The target is the BPM/SPOP BACK domain-containing protein from Eleusine coracana subsp. coracana.

Target sequence: MKLMCEEMLCERINMTSVLESLAVAKDHGCQTLEAMCLEFIDRPGNLKAVMETEGFQKIKTKCPGLLVELLMNKFAT

Starting binder sequence: DKDEIDELERIIEQLEEVKDRIESLIARARAALAADAGDPKAVRRIEKRIIELEDILAFVDDLIDEFEDKLEKAKSQ

Co-folded model of the target and the binder:
Amino acid sequence: MKLMCEEMLCERINMTSVLESLAVAKDHGCQTLEAMCLEFIDRPGNLKAVMETEGFQKIKTKCPGLLVELLMNKFAT
Amino acid sequence: DKDEIDELERIIEQLEEVKDRIESLIARARAALAADAGDPKAVRRIEKRIIELEDILAFVDDLIDEFEDKLEKAKSQ
């Protein structure tokens, strides 16, 4: 079921998976998963660590608009 | 592809805005460092913040370069 897969992804949020999970959440309208991924990325030091992963390289190629949105949200204020 | 070129130009423009914001934050942090030179805890906190911002700035510069290369390739097709 859709809700069950979202719960499993929420339990697996980490440095290597968070951007793929965020992309899945946006593609399927999973608002809870999206919010949790963004919260994880906003923790001190996590943005830099995430940017050094292979998951980041994939998202940079497949969905660069996602990366721009993250950076704008982090620094727009 | 015209749509790809427009998307890449938008991405680059937004990344340049992020870069400008980060540069402003670094300038403000350096000014605060000079003003609080007598408080060792404040100095250490501000220096750590500057290092984090400079690392992110370098990464944003690399992103801009990569997307400018993609834009150039898209325009030559």
């Amino acid at each position: 079921m859709k809700l069950m897969c979202e719960e499993m992804l929420c339990e697996r949020i980490n440095m290597t998976s968070v951007l793929e999970s965020l992309a899945v959440a946006k593609d399927h309208g999973c608002q809870t998963l999206e919010a949790m991924c963004l919260e994880f990325i906003d923790r001190p030091g996590n943005l830099k660590a995430v940017m050094e992963t292979e998951g980041f390289q994939k998202i940079k190629t497949k969905c660069p608009g996602l990366l721009v949105e993250l950076l704008m949200n982090k620094f727009a204020t | 592809d015209k749509d790809e070129i427009d998307e890449l130009e938008r991405i680059i423009e937004q990344l340049e805005e992020v870069k400008d914001r980060i540069e402003s934050l670094i300038a403000r942090a350096r000014a605060a460092l000079a003003a609080d030179a007598g408080d060792p805890k404040a100095v250490r906190r501000i220096e750590k913040r500057i290092i984090e911002l400079e690392d992110i700035l370098a990464f944003v510069d690399d992103l801009i370069d990569e997307f400018e290369d993609k834009l150039e390739k898209a325009k030559s097709q």

All structures and outcomes here are computed predictions, not laboratory measurements.

## Mutant 1

Q: The starting binder is the first baseline. Its F67 touches target P64, while its K70 has no steady partner. What happens with F to L at position 67 and K to Y at position 70?

A: The mutant is a poorer predicted binder and is set aside. It cannot be placed reliably on the target, so no contacts explain the loss.

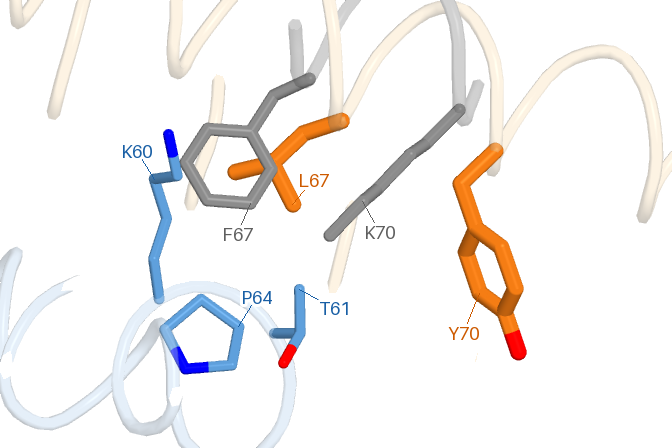
F to L at position 67 and K to Y at position 70 near target K60, T61 and P64, with old side chains gray, new ones orange and target residues blue. Each close-up shows one of several predicted models, with close polar atoms joined by dashes; only those that persist from model to model count as bonds in the text.

## Mutant 2

Q: In the binder's first helix, Q14 rests on target V68 and I22 on target F75. What about Q to F at position 14 with I to V at position 22?

A: This is a far poorer predicted binder, with an uncertain placement. The added ring may crowd the interface, or the shorter valine may support target F75 less well.

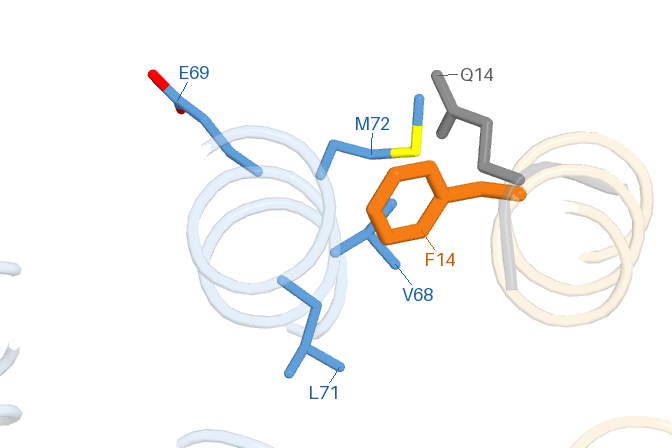
Q to F at position 14, overlaid on the baseline's pose, with target V68, E69, L71 and M72.

## Mutant 3

Q: Binder E52, in the second helix, has no steady target contact. Does E to D at position 52 matter?

A: Predicted binding is about the same, so the baseline stays. The shorter acid forms a salt bridge with target K48, perhaps too exposed to water to add much.

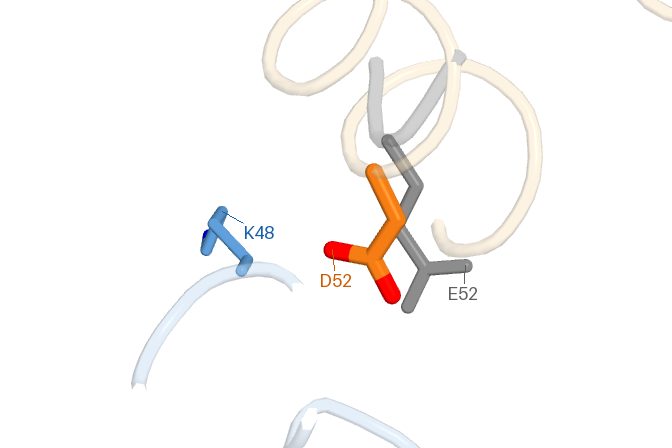
E to D at position 52 beside target K48.

## Mutant 4

Q: Binder Q14 lies against target V68. What does Q to V at position 14 do?

A: It gives a comparable predicted binder and is not kept. Valine touches target V68 and M72, but the extra nonpolar contact brings no clear gain.

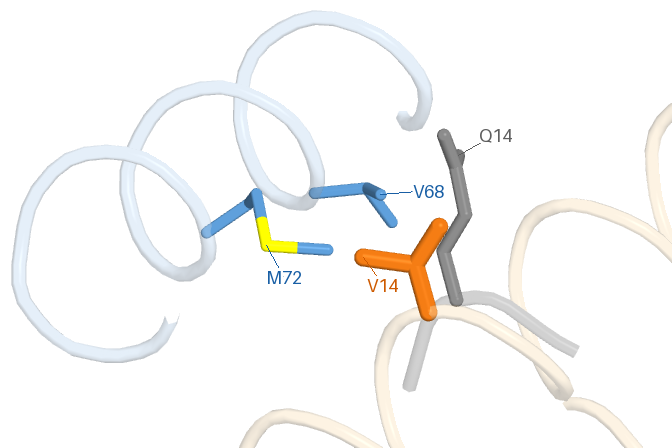
Q to V at position 14 with target V68 and M72.

## Mutant 5

Q: The ring of binder F67 meets target P64. What follows from F to E at position 67?

A: Predicted binding hardly changes, and the baseline stands. Glutamate only grazes target P64 and some neighboring packing is lost, while binder L25 gains target F75 and binder F59 gains target K60. The ring appears dispensable.

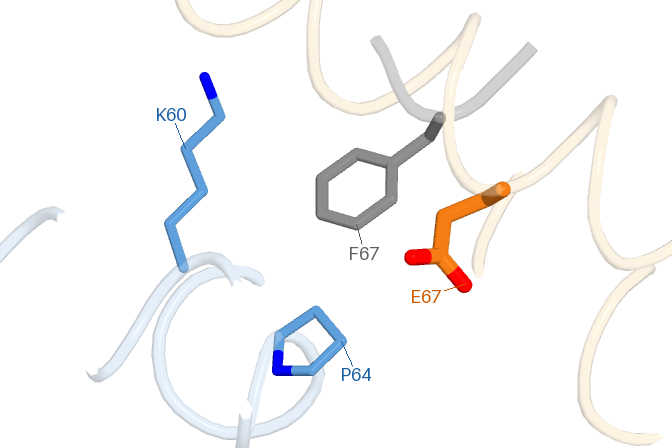
F to E at position 67 near target K60 and P64.

## Mutant 6

Q: Binder I22 contacts target F75, and binder E66 forms a salt bridge with target K60. How do I to F at position 22 and E to Y at position 66 fare?

A: Together they make a poorer predicted binder with no dependable pose. Crowding near target F75 and loss of the charge pair are both plausible causes.

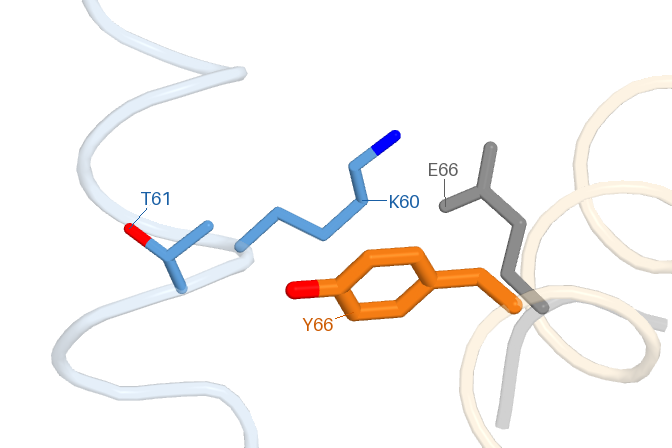
E to Y at position 66 near target K60 and T61.

## Mutant 7

Q: Binder L15 touches target V68, and binder F59 touches target M51 and F56. What comes of L to I at position 15 with F to Y at position 59?

A: The result is a similar predicted binder, and neither replacement is kept. Both retain their partners, and tyrosine adds hydrogen bonds to target Q57 and the M51 backbone. Binder R21 loses its bond to the target F75 backbone, possibly offsetting them.

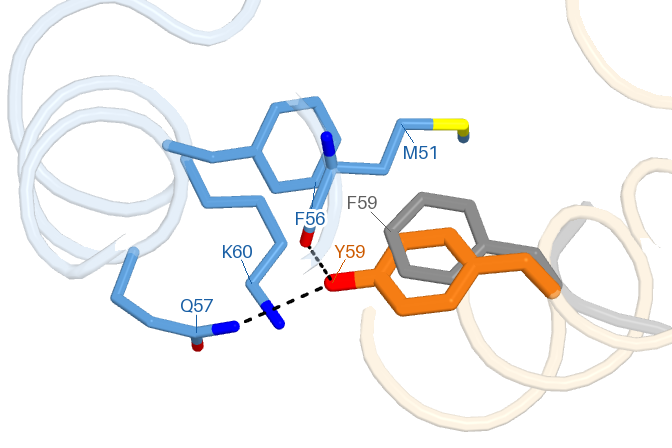
F to Y at position 59 among target M51, F56, Q57 and K60.

## Mutant 8

Q: Binder A58 has no regular partner on the target. What does A to K at position 58 change?

A: Predicted binding stays level, and alanine remains. Lysine finds no steady partner either, which probably explains this, although binder Q14 picks up target M72.

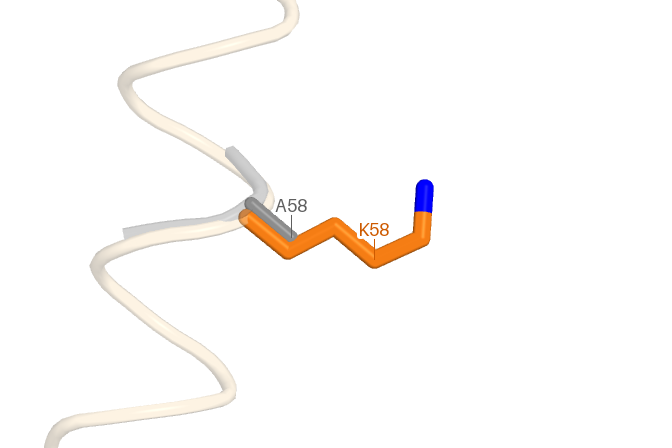
A to K at position 58, with no target residue close enough to draw.

## Mutant 9

Q: Binder I11 meets target P64 and V68, and binder F59 meets target M51 and F56. What about I to V at position 11 with F to Y at position 59?

A: This is a roughly equivalent predicted binder, so the baseline holds. The packing persists, and tyrosine again bonds to the target M51 backbone without evident benefit.

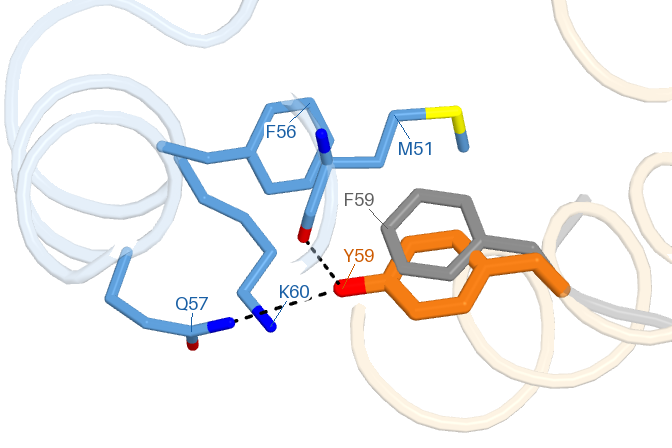
F to Y at position 59 beside target M51, F56, Q57 and K60.

## Mutant 10

Q: Binder I22 sits against target F75. What does I to F at position 22 do alone?

A: It yields a poorer predicted binder whose position on the target is unresolved. The ring may be too bulky here, and it could be enough to explain mutant 6.

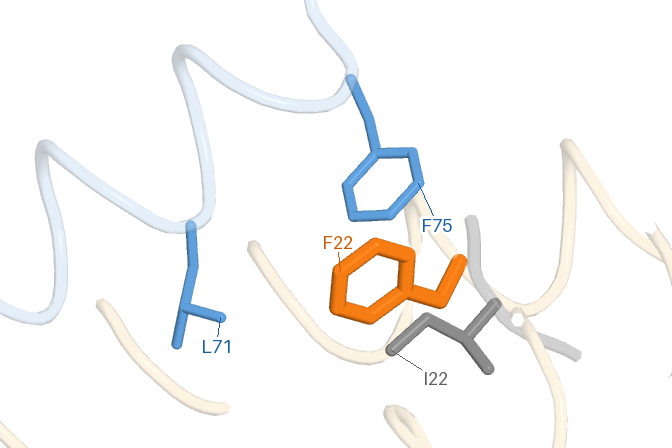
I to F at position 22 near target L71 and F75.

## Mutant 11

Q: Binder E66 lies along target K60 and pairs with its charge. How does E to D at position 66 fare?

A: Predicted binding is essentially unchanged, and glutamate stays. Aspartate gives up the packing but keeps the salt bridge, suggesting that length matters little here.

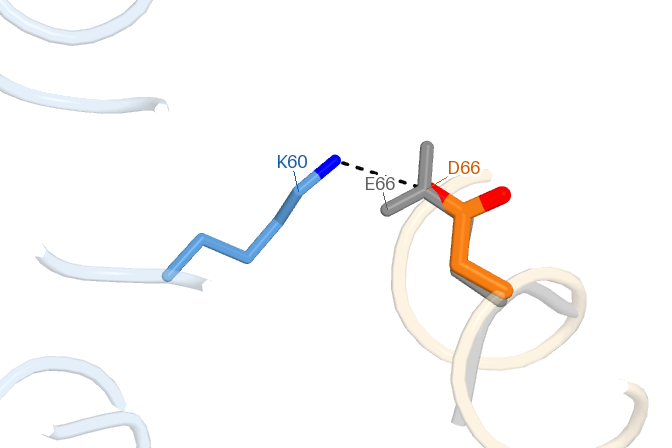
E to D at position 66 with target K60.

## Mutant 12

Q: Binder I11 contacts target P64 and V68, and binder D55 contacts target K48. What happens with I to L at position 11 and D to G at position 55?

A: The mutant is a better predicted binder and becomes the baseline. Leucine keeps target V68, while glycine scarcely reaches target K48. Binder Q14, E17 and L25 gain target M72, A76 and F75 respectively, though binder L63 loses target F56. The helices may settle more favorably, but neither replacement can be credited alone.

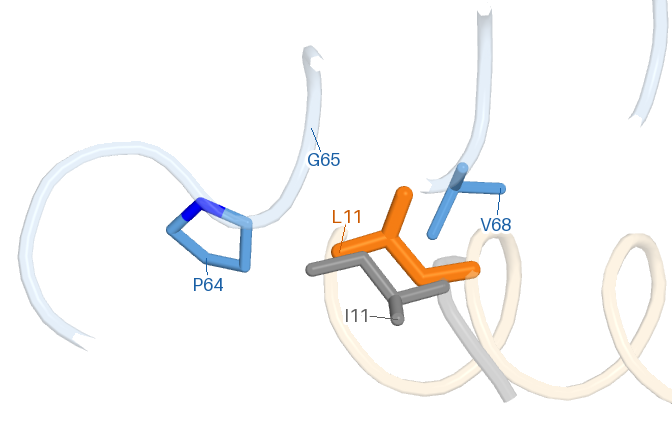
I to L at position 11 near target P64, G65 and V68.

## Mutant 13

Q: Binder L11 now touches target V68, and binder E17 touches target M72 and A76. What follows from L to V at position 11 with E to I at position 17?

A: A poorer predicted binder results. Valine still meets target V68, while isoleucine keeps target M72 but loses A76. Thinner packing along the first helix may be responsible.

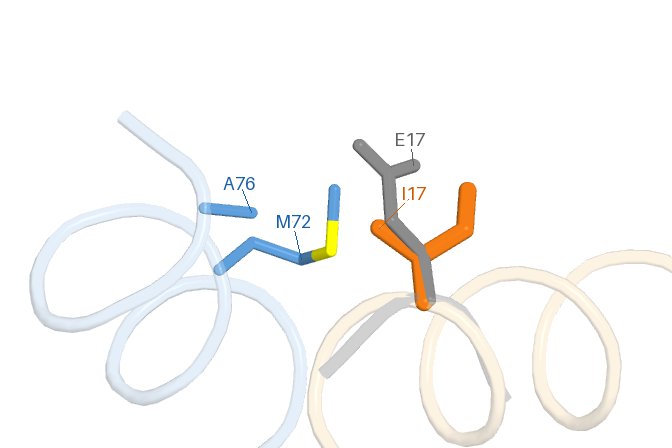
E to I at position 17 with target M72 and A76.

## Mutant 14

Q: Binder V18 nestles among target L71, M72 and F75. Binder E52 now hydrogen-bonds to the target G45 backbone and touches target K48. What about V to I at position 18 with E to M at position 52?

A: The pair makes a far poorer predicted binder. Isoleucine keeps the same partners, methionine loses the hydrogen bond and only brushes target K48, and binder L25 leaves target F75. Crowding at 18, loss of the acid at 52, or both could contribute.

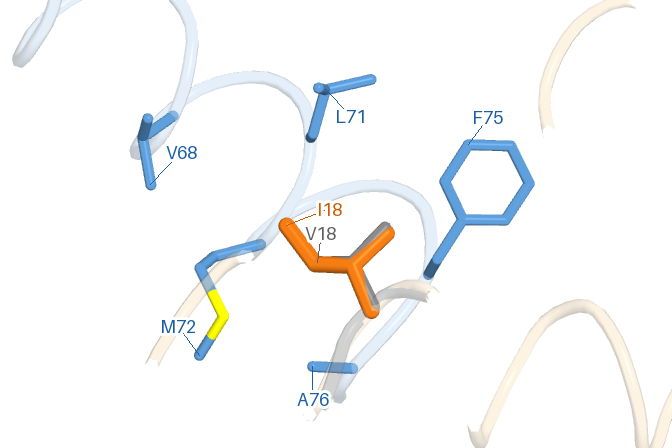
V to I at position 18 among target V68, L71, M72, F75 and A76.

## Mutant 15

Q: Binder F59 rests on the target's M51, E52 and F56. What does F to G at position 59 do?

A: It produces a better predicted binder, which is the new baseline. Glycine hardly touches target M51, but binder L63 regains target F56. Removing the ring may let the second helix sit closer, something tyrosine would not allow.

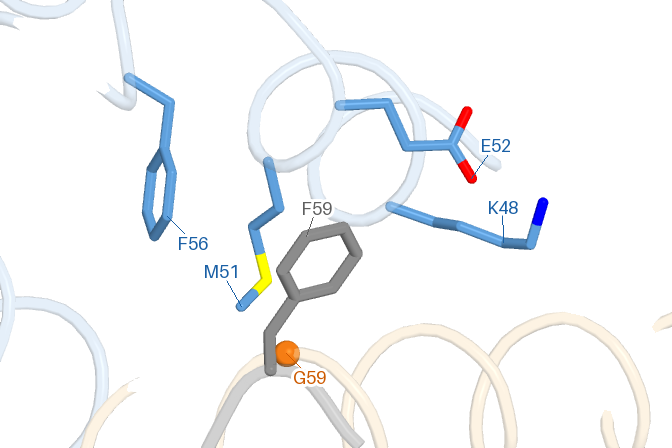
F to G at position 59 facing target K48, M51, E52 and F56.

## Mutant 16

Q: Binder R21 lies on target F75 and hydrogen-bonds to its backbone, while binder I56 contacts target L47, K48, M51 and F75. How do R to K at position 21 and I to H at position 56 fare?

A: This is a much poorer predicted binder. Lysine touches target F75 and T77 without the hydrogen bond, and histidine keeps only target L47 and F75. Either the missing bond or a polar ring in a largely nonpolar patch could be costly.

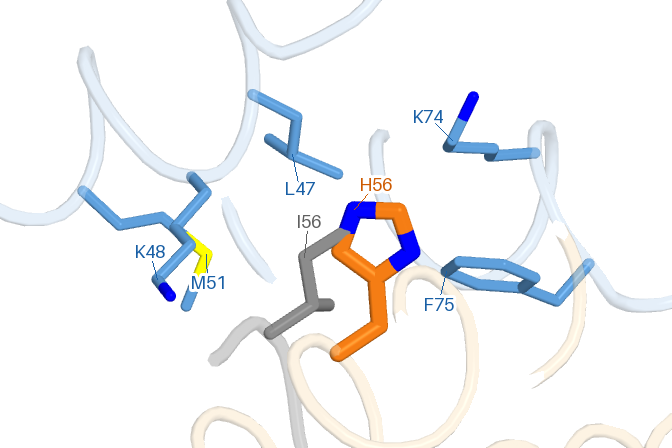
I to H at position 56 among target L47, K48, M51, K74 and F75.

## Mutant 17

Q: Binder E17 touches target A76, and binder E52 contacts target G45 and bonds to its backbone. What comes of E to M at position 17 with E to K at position 52?

A: They give a poorer predicted binder. Methionine shifts to target M72, and lysine touches target G45 without the bond. A positive charge near target K48 may be unfavorable, though its effect is not isolated.

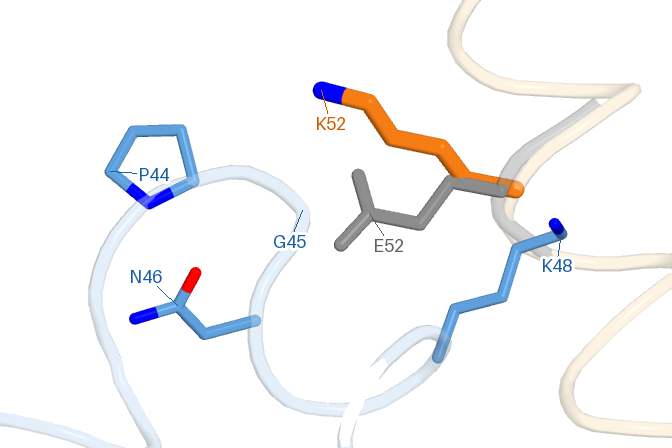
E to K at position 52 near target P44, G45, N46 and K48.

## Mutant 18

Q: Binder E52 bonds to the target G45 backbone, and binder L63 meets target F56 and K60. What happens with E to D at position 52 and L to M at position 63?

A: A better predicted binder emerges and becomes the baseline. Aspartate only skims target G45 and K48, while methionine reaches target F56, L67 and L71. Its flexible chain may fit this nonpolar patch better. Aspartate alone is neutral in mutant 3, but on a different baseline, so the credit remains uncertain.

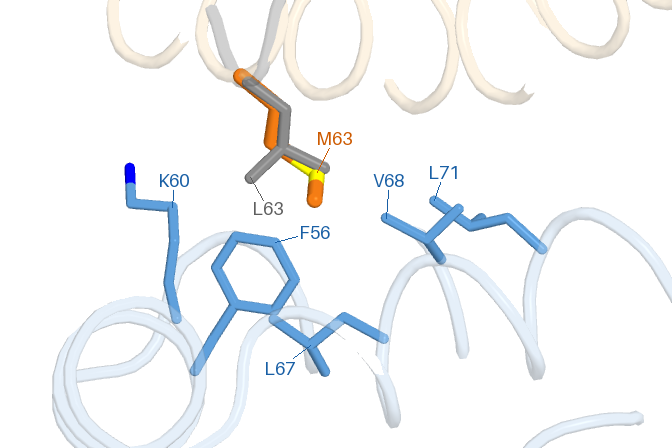
L to M at position 63 among target F56, K60, L67, V68 and L71.

## Mutant 19

Q: Binder I56 contacts target L47, K48, M51 and F75, while binder V60 just grazes target M51 and L71. What about I to V at position 56 with V to F at position 60?

A: The mutant is a far poorer predicted binder. Valine keeps the same partners and phenylalanine presses on target M51 and L71, but binder M63 trades target L67 for K60. The ring may push methionine out of its patch.

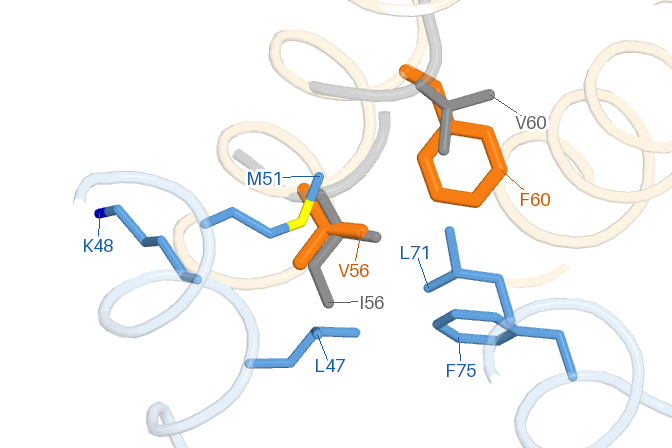
I to V at position 56 and V to F at position 60 with target L47, K48, M51, L71 and F75.

## What the predictions favor

The best design is mutant 18, a far better predicted binder than the start, with a confidently modelled interface. It carries L11, D52, G55, G59 and M63.

Final binder sequence: DKDEIDELERLIEQLEEVKDRIESLIARARAALAADAGDPKAVRRIEKRIIDLEGILAGVDDMIDEFEDKLEKAKSQ

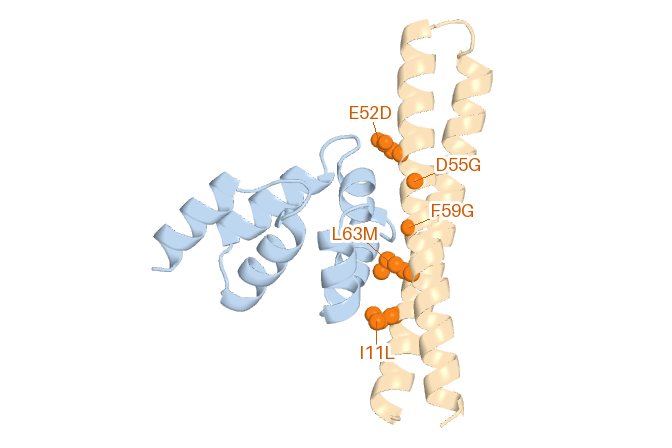
The final complex, with the target pale blue, the binder pale orange and side chains that differ from the start as orange spheres.

The predictions favor nonpolar side chains of moderate size against this target. On the binder's first helix, L11 and L15 cover target V68, while V18, I22 and L25 gather around target F75, whose backbone accepts a hydrogen bond from binder R21. On the second, I56 covers target L47, M51 and F75, and M63 reaches target F56, L67 and L71. Glycine is favored at binder position 59, and possibly at 55, which changes only alongside 11.

At the binder's edges, an acid of either length is tolerated at 52 and 66, while added hydrogen bonds or salt bridges bring no clear predicted gain. The clearest thing to avoid is phenylalanine at 22. Paired replacements also argue, less directly, against rings at 14 and 60, extra bulk at 18, a polar residue at 56, and giving up R21 or the acids at 17 and 52.